# A nanobody interface with a GAF sensor hybrid histidine kinase

## The starting design

The starting design was a nanobody (VHH) of 117 residues, modelled against a largely helical surface of a GAF sensor hybrid histidine kinase. Every structure and binding outcome described here came from computation rather than experiment.

Target sequence: MLANRVLLVEDDADTRELTALLLDHAGYEVIVAADLASGIAISRQQPDISVLMADMYLGRGQTGTSLIRTLRDDGLRMPIVLTSANSEAFAEARELNVTFLPKPYGRQTLLSVVAKASAGEL

Starting nanobody sequence: QWQLVESGGGLVQAGGSLRLSCTASGFTFTDFAMGWYRQTAGNEREWVAFILRGGKTVYADSVKGRFTISRDNAKNTVYLQMNSLKPEDTAVYYCAAYQSDTGRSSWGQGTPVTVSS

Predicted complex (target, then binder):
């Protein structure tokens, strides 16, 4: 039904636009946030997010792991995909028990990971 | 009311070239990523190429190196230069606009392209 709403938290404008475009074409309703504060605010206001997709590094010292910890402290339990070009973020994704998607990713890998996460199949 | 009007389609022999154009109206052209999808009979629309608001271009693997997308913001027009055409490129080509900030999208009516062997 509405297991297709994705929140995308990404500070790079080109990556944000392209990723949103690919998800939208696949039939997802995509909500974008360019920074940590926006990502938190939208997560608190939008009750039906099927997947949160967040970049590890959001600029100005902001991190995807800080976002995840804040949302979990609030009791929010949506599936999460953490993305990074830095392989060291894999260890942090494992510690937080979230899915890791390394950059760069192609269209097929992106859609496969998001579909599995939204269905609860990590 | 949004309008996307494609032109430039037609019949061409394999190895040939075509240039598609799409003129947009009813929205602020520079606020949108612009691009092209294509569809063959009985299949879903296939992503072909997009040009982002900042001018960065992205291509499907099947057309990379053969197709070139460009935009002319003064004319509200996006172009798709299609070179080295193959019979597999035969499809209806749809111009598209997308804006992630609002989730708004729009598509044109399509322009048919036939590549004969």
């Amino acid at each position: 039904m509405l297991a297709n709403r994705v929140l995308l938290v990404e500070d790079d404008a080109d990556t944000r636009e392209l990723t949103a475009l690919l998800l939208d074409h696949a039939g997802y309703e995509v909500i974008v946030a360019a920074d940590l504060a926006s990502g938190i605010a939208i997560s608190r206001q939008q009750p039906d997010i099927s997947v949160l997709m967040a970049d590890m590094y959001l600029g100005r010292g902001q991190t995807g792991t800080s976002l995840i910890r804040t949302l979990r402290d609030d009791g929010l339990r949506m599936p999460i995909v953490l993305t990074s070009a830095n392989s060291e973020a894999f260890a942090e994704a494992r510690e937080l028990n979230v899915t890791f998607l390394p950059k760069p990713y192609g269209r097929q890998t992106l859609l496969s990971v998001v579909a599995k996460a939204s269905a609860g199949e990590l | 009311q949004w309008q996307l009007v494609e032109s430039g389609g037609g019949l061409v022999q394999a190895g040939g070239s075509l240039r598609l154009s799409c003129t947009a109206s009813g929205f602020t052209f520079t606020d949108f990523a612009m691009g092209w999808y294509r569809q063959t009979a009985g299949n879903e629309r296939e992503w072909v190429a997009f040009i982002l608001r900042g001018g960065k271009t992205v291509y499907a693997d099947s057309v990379k190196g053969r197709f070139t997308i460009s935009r002319d913001n003064a004319k509200n027009t996006v172009y798709l230069q299609m070179n080295s055409l193959k019979p597999e490129d035969t499809a209806v080509y749809y111009c598209a606009a997308y804006q992630s900030d609002t989730g708004r999208s729009s598509w044109g009516q399509g322009t048919p392209v036939t590549v004969s062997s």

Residues are numbered sequentially along each chain, not by an antibody convention. From CDR1, Ala33 lay against target Glu17. In CDR2, Phe50 rested on target Leu21, Leu52 on Asp14 and Glu17, Lys56 on Asp14 and Val58 on Leu18, while Arg53 formed a salt bridge with Glu17. Tyr98 of CDR3 covered target Ala20, Leu21 and Asp24 and hydrogen-bonded to the Ala20 backbone. In the framework, Tyr37 and the backbone of Arg45 hydrogen-bonded to target His25.

Each step introduced a mutation into the working design, meaning the best variant so far, and was judged against it.

## CDR3 near target Ala20 and CDR2 at Leu21

Engineered into the starting design, the S100A mutation tightened predicted binding. Ser100 of CDR3 had only grazed target Glu17, Ala20, Val30 and Val32, and alanine did the same, so the contacts did not explain the gain. A methyl group may have suited this partly nonpolar patch better than a hydroxyl. S100A was carried forward.

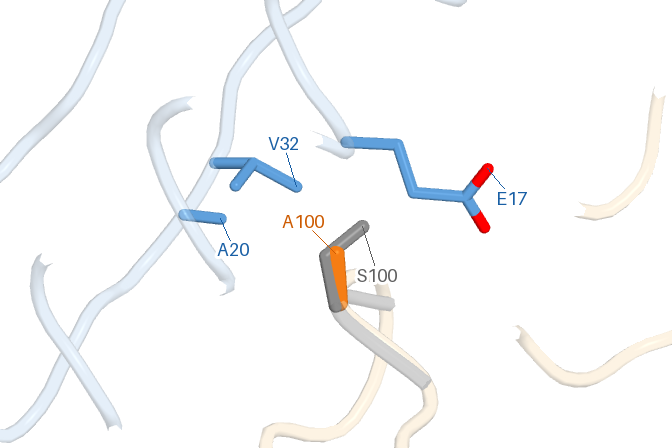
S100A beside target Glu17, Ala20 and Val32, with the old side chain in gray, the new one in orange and target residues in blue. Dashes in these pictures mark polar contacts in a single prediction; only those that persist from model to model count as bonds in the text.

Taken alone, the F50L variant was expected to bind less tightly than the working design. Leucine kept this CDR2 position in contact with target Leu21, and binder Leu52 gained a contact with target Leu18. No lost contact accounted for the decline, though leucine's shape may have fitted less well. Phe50 was retained.

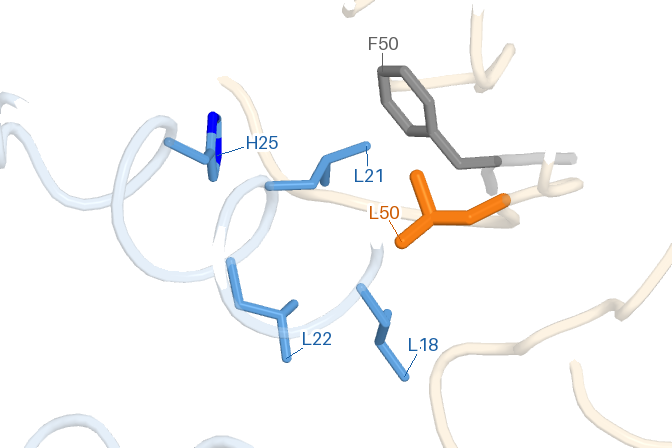
F50L with target Leu18, Leu21, Leu22 and His25.

## CDR1 against target Glu17

The A33N variant bound the target far worse in the prediction. Ala33 had sat directly against target Glu17, and with asparagine there the nanobody could not be placed reliably. The larger, polar amide probably needed more room than the site offered, and it was discarded.

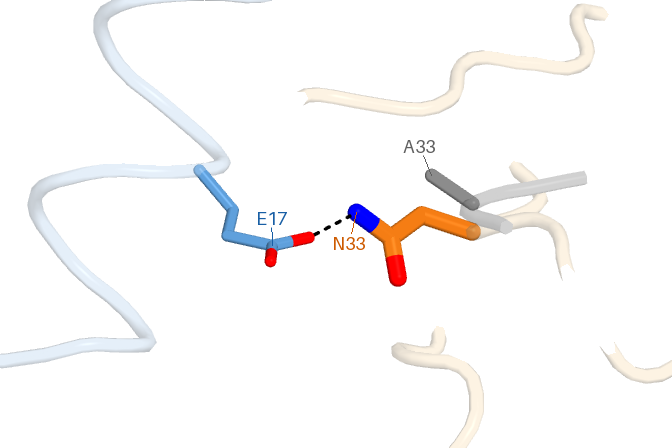
A33N beside target Glu17.

A33Y greatly weakened modelled binding. The contact between alanine and target Glu17 again gave way to an uncertain complex. A similar result from an amide and an aromatic ring suggested that size was the difficulty, and Ala33 stayed.

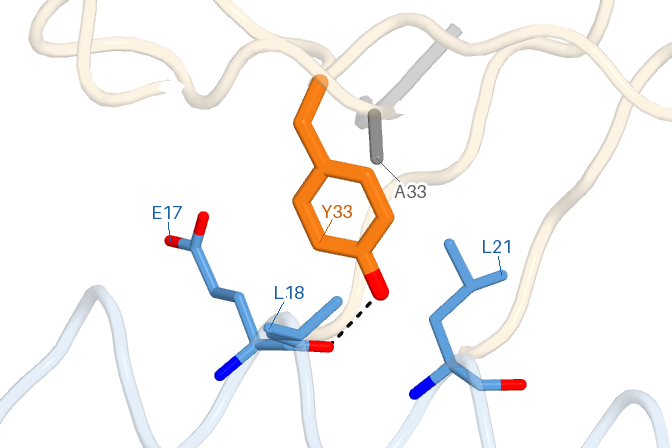
A33Y with target Glu17, Leu18 and Leu21.

## Along the target helix, from Asp24 to Asp14

With S105K, predicted binding went up. Ser105 in CDR3 had made no consistent contact, whereas lysine reached target Asp24, lay against it and formed a salt bridge. Its length and positive charge plausibly suited this acidic part of the helix. S105K joined S100A in the working design.

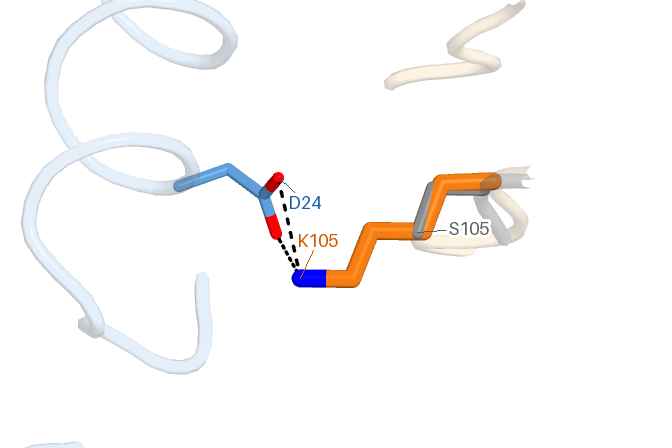
S105K beside target Asp24.

L52H left the nanobody's computed hold on the target much looser. Leu52 of CDR2 had lain across target Asp14 and Glu17, but the histidine variant had no dependable binding geometry. A rigid, polar ring may have been unable to follow that surface as leucine did. The mutation was dropped.

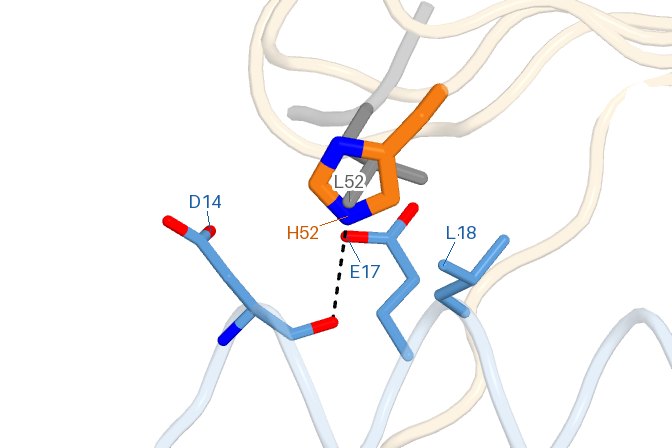
L52H with target Asp14, Glu17 and Leu18.

Introduced into the working design, Y98L sharply loosened predicted binding. The CDR3 tyrosine had spanned target Ala20, Leu21 and Asp24 and bonded to the Ala20 backbone, whereas leucine gave no well-defined complex. Ring and hydroxyl were removed together, so this step could not separate their roles. Tyr98 was kept.

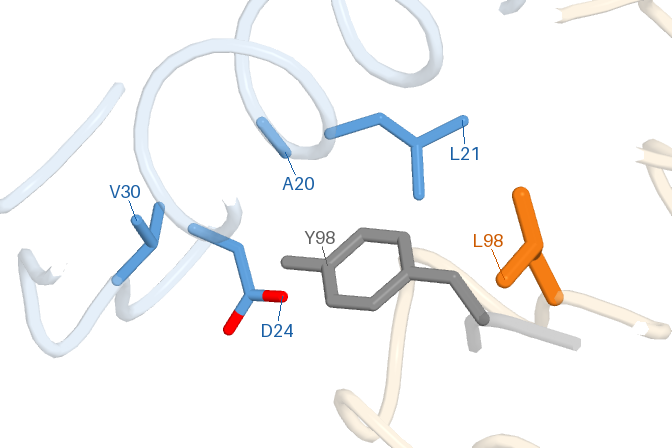
Y98L with target Ala20, Leu21, Asp24 and Val30.

On its own, F50K was expected to make binding much weaker. Phe50 had covered target Leu21, and with lysine the nanobody's placement became uncertain. Burying a charge against a hydrophobic patch was the likely cost, and the mutation was set aside.

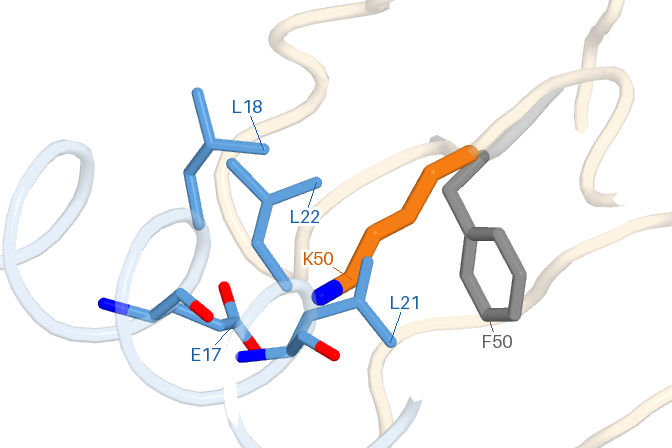
F50K, laid onto the earlier design's pose, with target Glu17, Leu18, Leu21 and Leu22.

The G54S variant was predicted to bind better. Gly54 in CDR2 had no lasting contact with the target, while serine formed a hydrogen bond to target Asp14. A short hydroxyl side chain is a good partner for a carboxylate, which probably explained the gain. The working design now carried S100A+S105K+G54S.

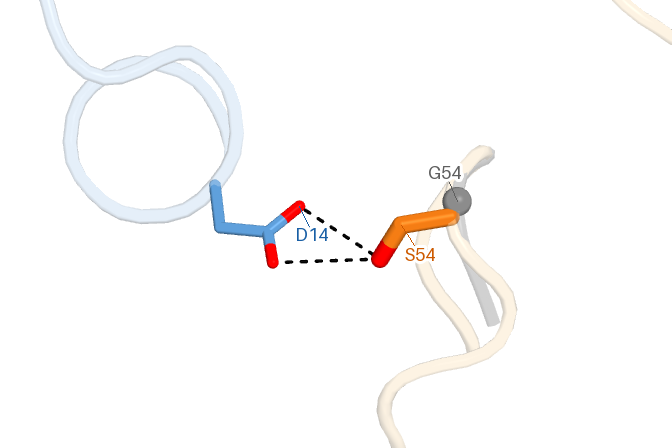
G54S beside target Asp14.

## The target's acidic side chains

A33H severely weakened computed binding. Where the CDR1 alanine had fitted against target Glu17, histidine yielded no trustworthy arrangement. Like asparagine and tyrosine, it seemed too large for the space, and it was not adopted.

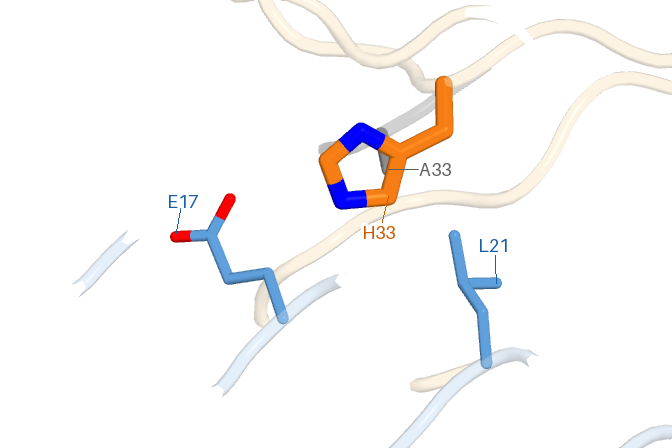
A33H with target Glu17 and Leu21.

With K105E, modelled binding went down. The salt bridge from CDR3 to target Asp24 was lost, and glutamate placed a negative charge near that aspartate. Since both side chains could reach the site, the sign of the charge appeared to matter. Lys105 remained.

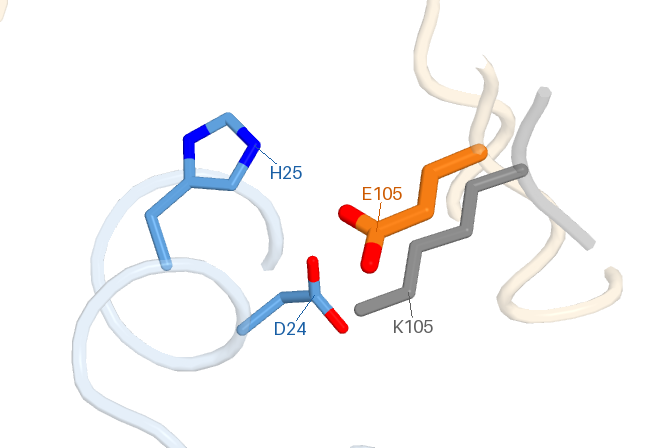
K105E with target Asp24 and His25.

L52W left the predicted grip on the target far looser. Leucine's packing against target Asp14 and Glu17 was exchanged for a complex that could not be modelled with confidence. Tryptophan is largely hydrophobic, so this result and that of histidine pointed to a poor fit for rings rather than to polarity alone. Leu52 was retained.

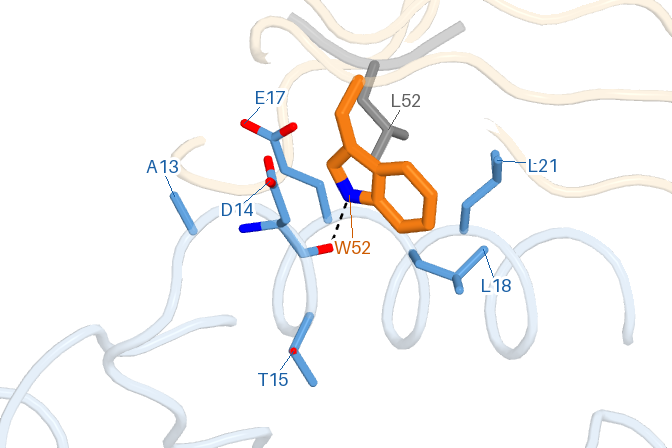
L52W with target Ala13, Asp14, Thr15, Glu17, Leu18 and Leu21.

Built into the working design, the S54A mutation loosened computed binding. Alanine lost the hydrogen bond to target Asp14 and merely brushed that residue, and a new contact between framework Trp47 and target His25 did not compensate. Because only the hydroxyl had been removed, the step supported a role for that bond. Ser54 stayed.

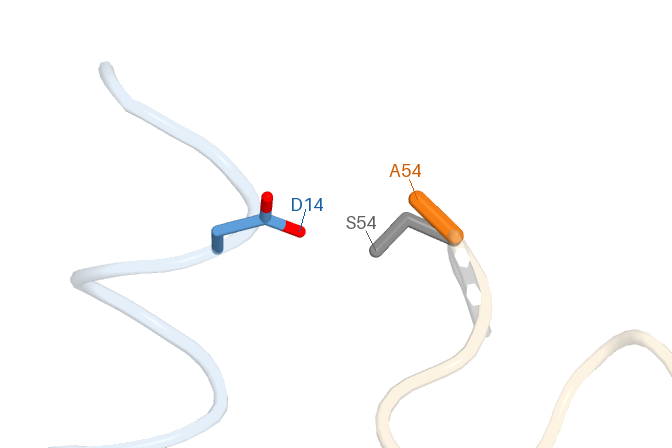
S54A beside target Asp14.

Taken by itself, the S54K variant was expected to bind less tightly. Lysine only skimmed target Ala13 and Asp14, with no salt bridge to replace serine's hydrogen bond. In the framework, Tyr37 gained a hydrogen bond to target His25 and Trp47 settled against it. An opposite charge apparently did not suffice without suitable geometry, and S54K was rejected.

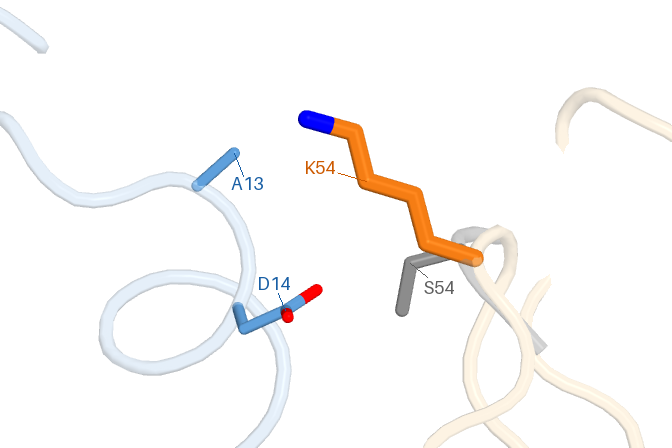
S54K with target Ala13 and Asp14.

## The patch around target Leu21

The Y98F variant bound about equally well in the prediction. In the working design at this stage, Tyr98 lay on target Ala20, Leu21 and Asp24 without its earlier hydrogen bond. Phenylalanine kept those contacts, and binder Ala100 came to rest on target Glu17. Set beside Y98L, this implied that the ring mattered more than the hydroxyl. With no clear gain, Tyr98 was kept.

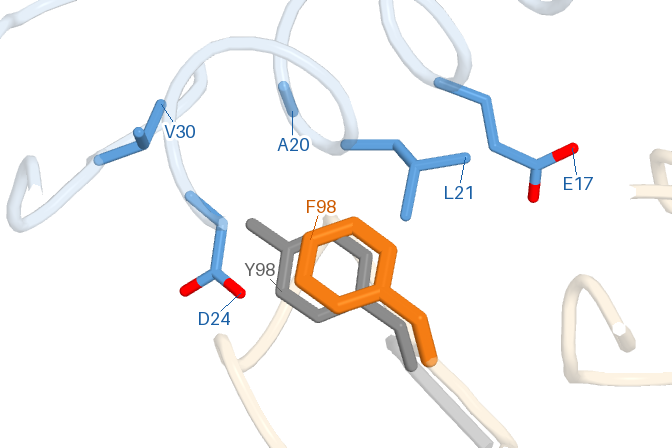
Y98F with target Glu17, Ala20, Leu21, Asp24 and Val30.

F50I improved predicted binding. Phe50 had by then been touching target Leu18 and Leu21, whereas isoleucine engaged only Leu21, and binder Tyr98 regained its hydrogen bond to the backbone of target Ala20. Leucine had fared worse than phenylalanine, albeit in an earlier background, so smaller size alone was an unlikely explanation. Isoleucine's branching near the backbone may have let the surfaces settle together better. F50I was carried forward.

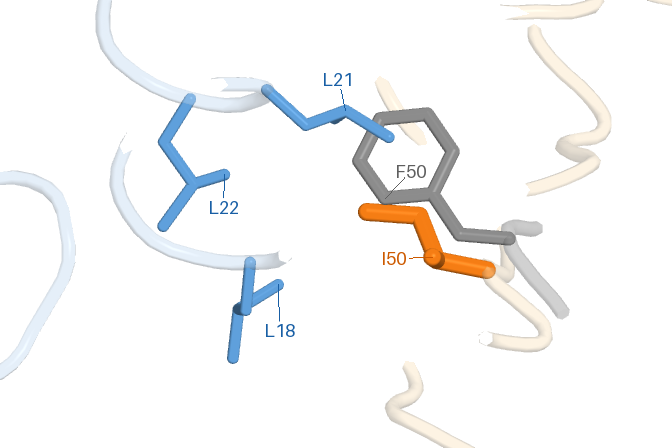
F50I with target Leu18, Leu21 and Leu22.

## CDR2 beside target Asp14

With S54H, computed binding fell steeply. Histidine made only glancing contact with target Asp14, to which serine had hydrogen-bonded. The loss exceeded that with alanine, suggesting an added cost of fitting a ring into the loop, although the contacts did not show one. It was not kept.

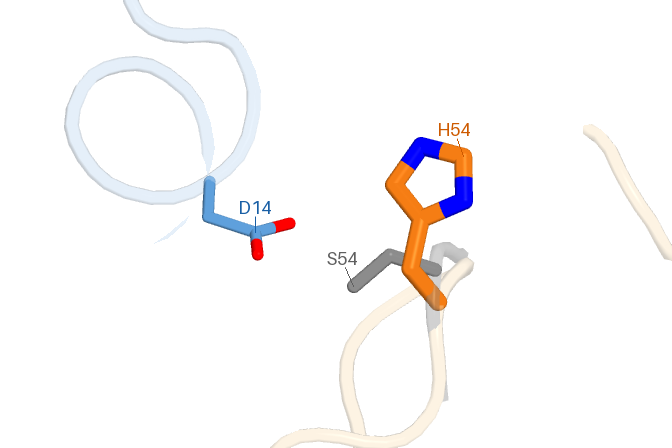
S54H beside target Asp14.

S54D left the modelled hold much looser than that of the working design. No reliable complex emerged once serine's hydroxyl had been exchanged for a carboxylate. Aspartate could not donate the hydrogen bond to target Asp14 and probably repelled it, so serine was retained.

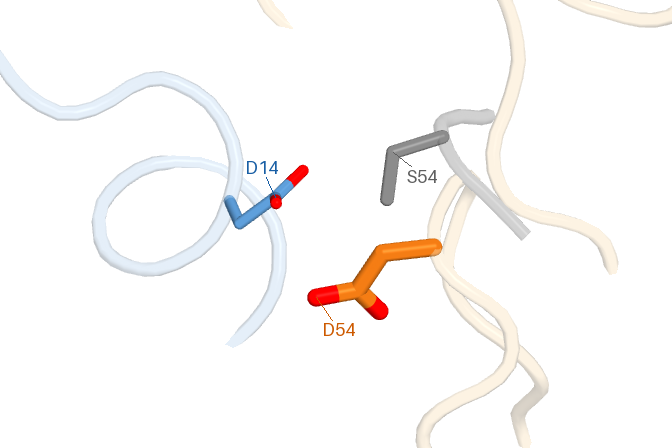
S54D beside target Asp14.

Placed in the working design, the S54P mutation greatly loosened predicted binding. Proline had no donor for the hydrogen bond to target Asp14, and the nanobody's position was left unresolved. Its constrained backbone may also have distorted CDR2. Ser54 remained.

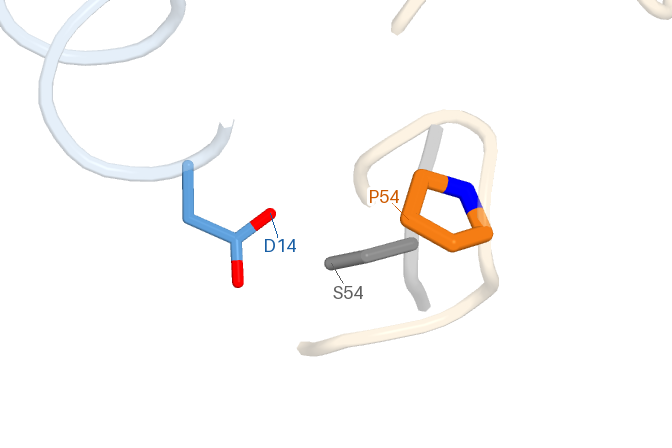
S54P beside target Asp14.

## The complete interface

The best design overall carried F50I+G54S+S100A+S105K. It was predicted to bind far better than the starting design, and its interface was modelled with confidence.

Final nanobody sequence: QWQLVESGGGLVQAGGSLRLSCTASGFTFTDFAMGWYRQTAGNEREWVAIILRSGKTVYADSVKGRFTISRDNAKNTVYLQMNSLKPEDTAVYYCAAYQADTGRKSWGQGTPVTVSS

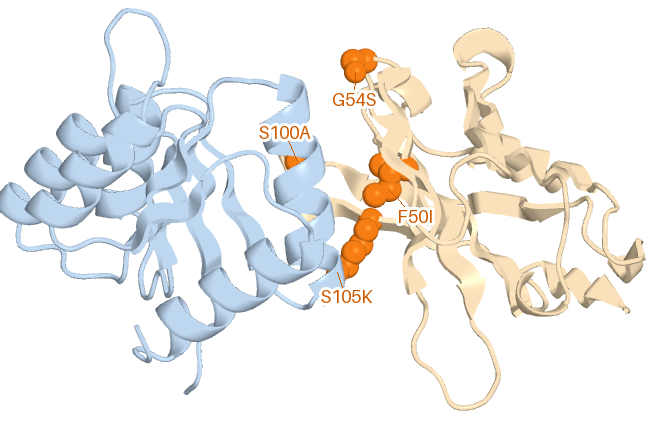
The whole final complex, with the target in pale blue, the binder in pale orange and the side chains that differ from the start as orange spheres.

The predictions favored a binder that covered the nonpolar middle of the target helix and paired with the acidic residues around it. In the middle, they preferred isoleucine at binder position 50 against target Leu21, leucine at 52 across Asp14, Glu17 and Leu18, and an aromatic ring at 98, either tyrosine or phenylalanine, over Ala20, Leu21 and Asp24. Alanine was preferred at 33, against target Glu17, and at 100. Toward the edges, they favored a small hydrogen-bond donor, serine, at 54 for target Asp14 and a positive lysine at 105 for Asp24. Binder Arg53 kept its salt bridge with target Glu17 despite lying near target Arg16, and binder Tyr37, Lys56 and Val58 supplied further packing, but these positions were not varied.

The predictions disfavored larger side chains at binder position 33, rings at 52, leucine at 98, and leucine or especially lysine at 50. They also argued against every tested replacement for Ser54, and against acidic side chains facing target Asp14 or Asp24.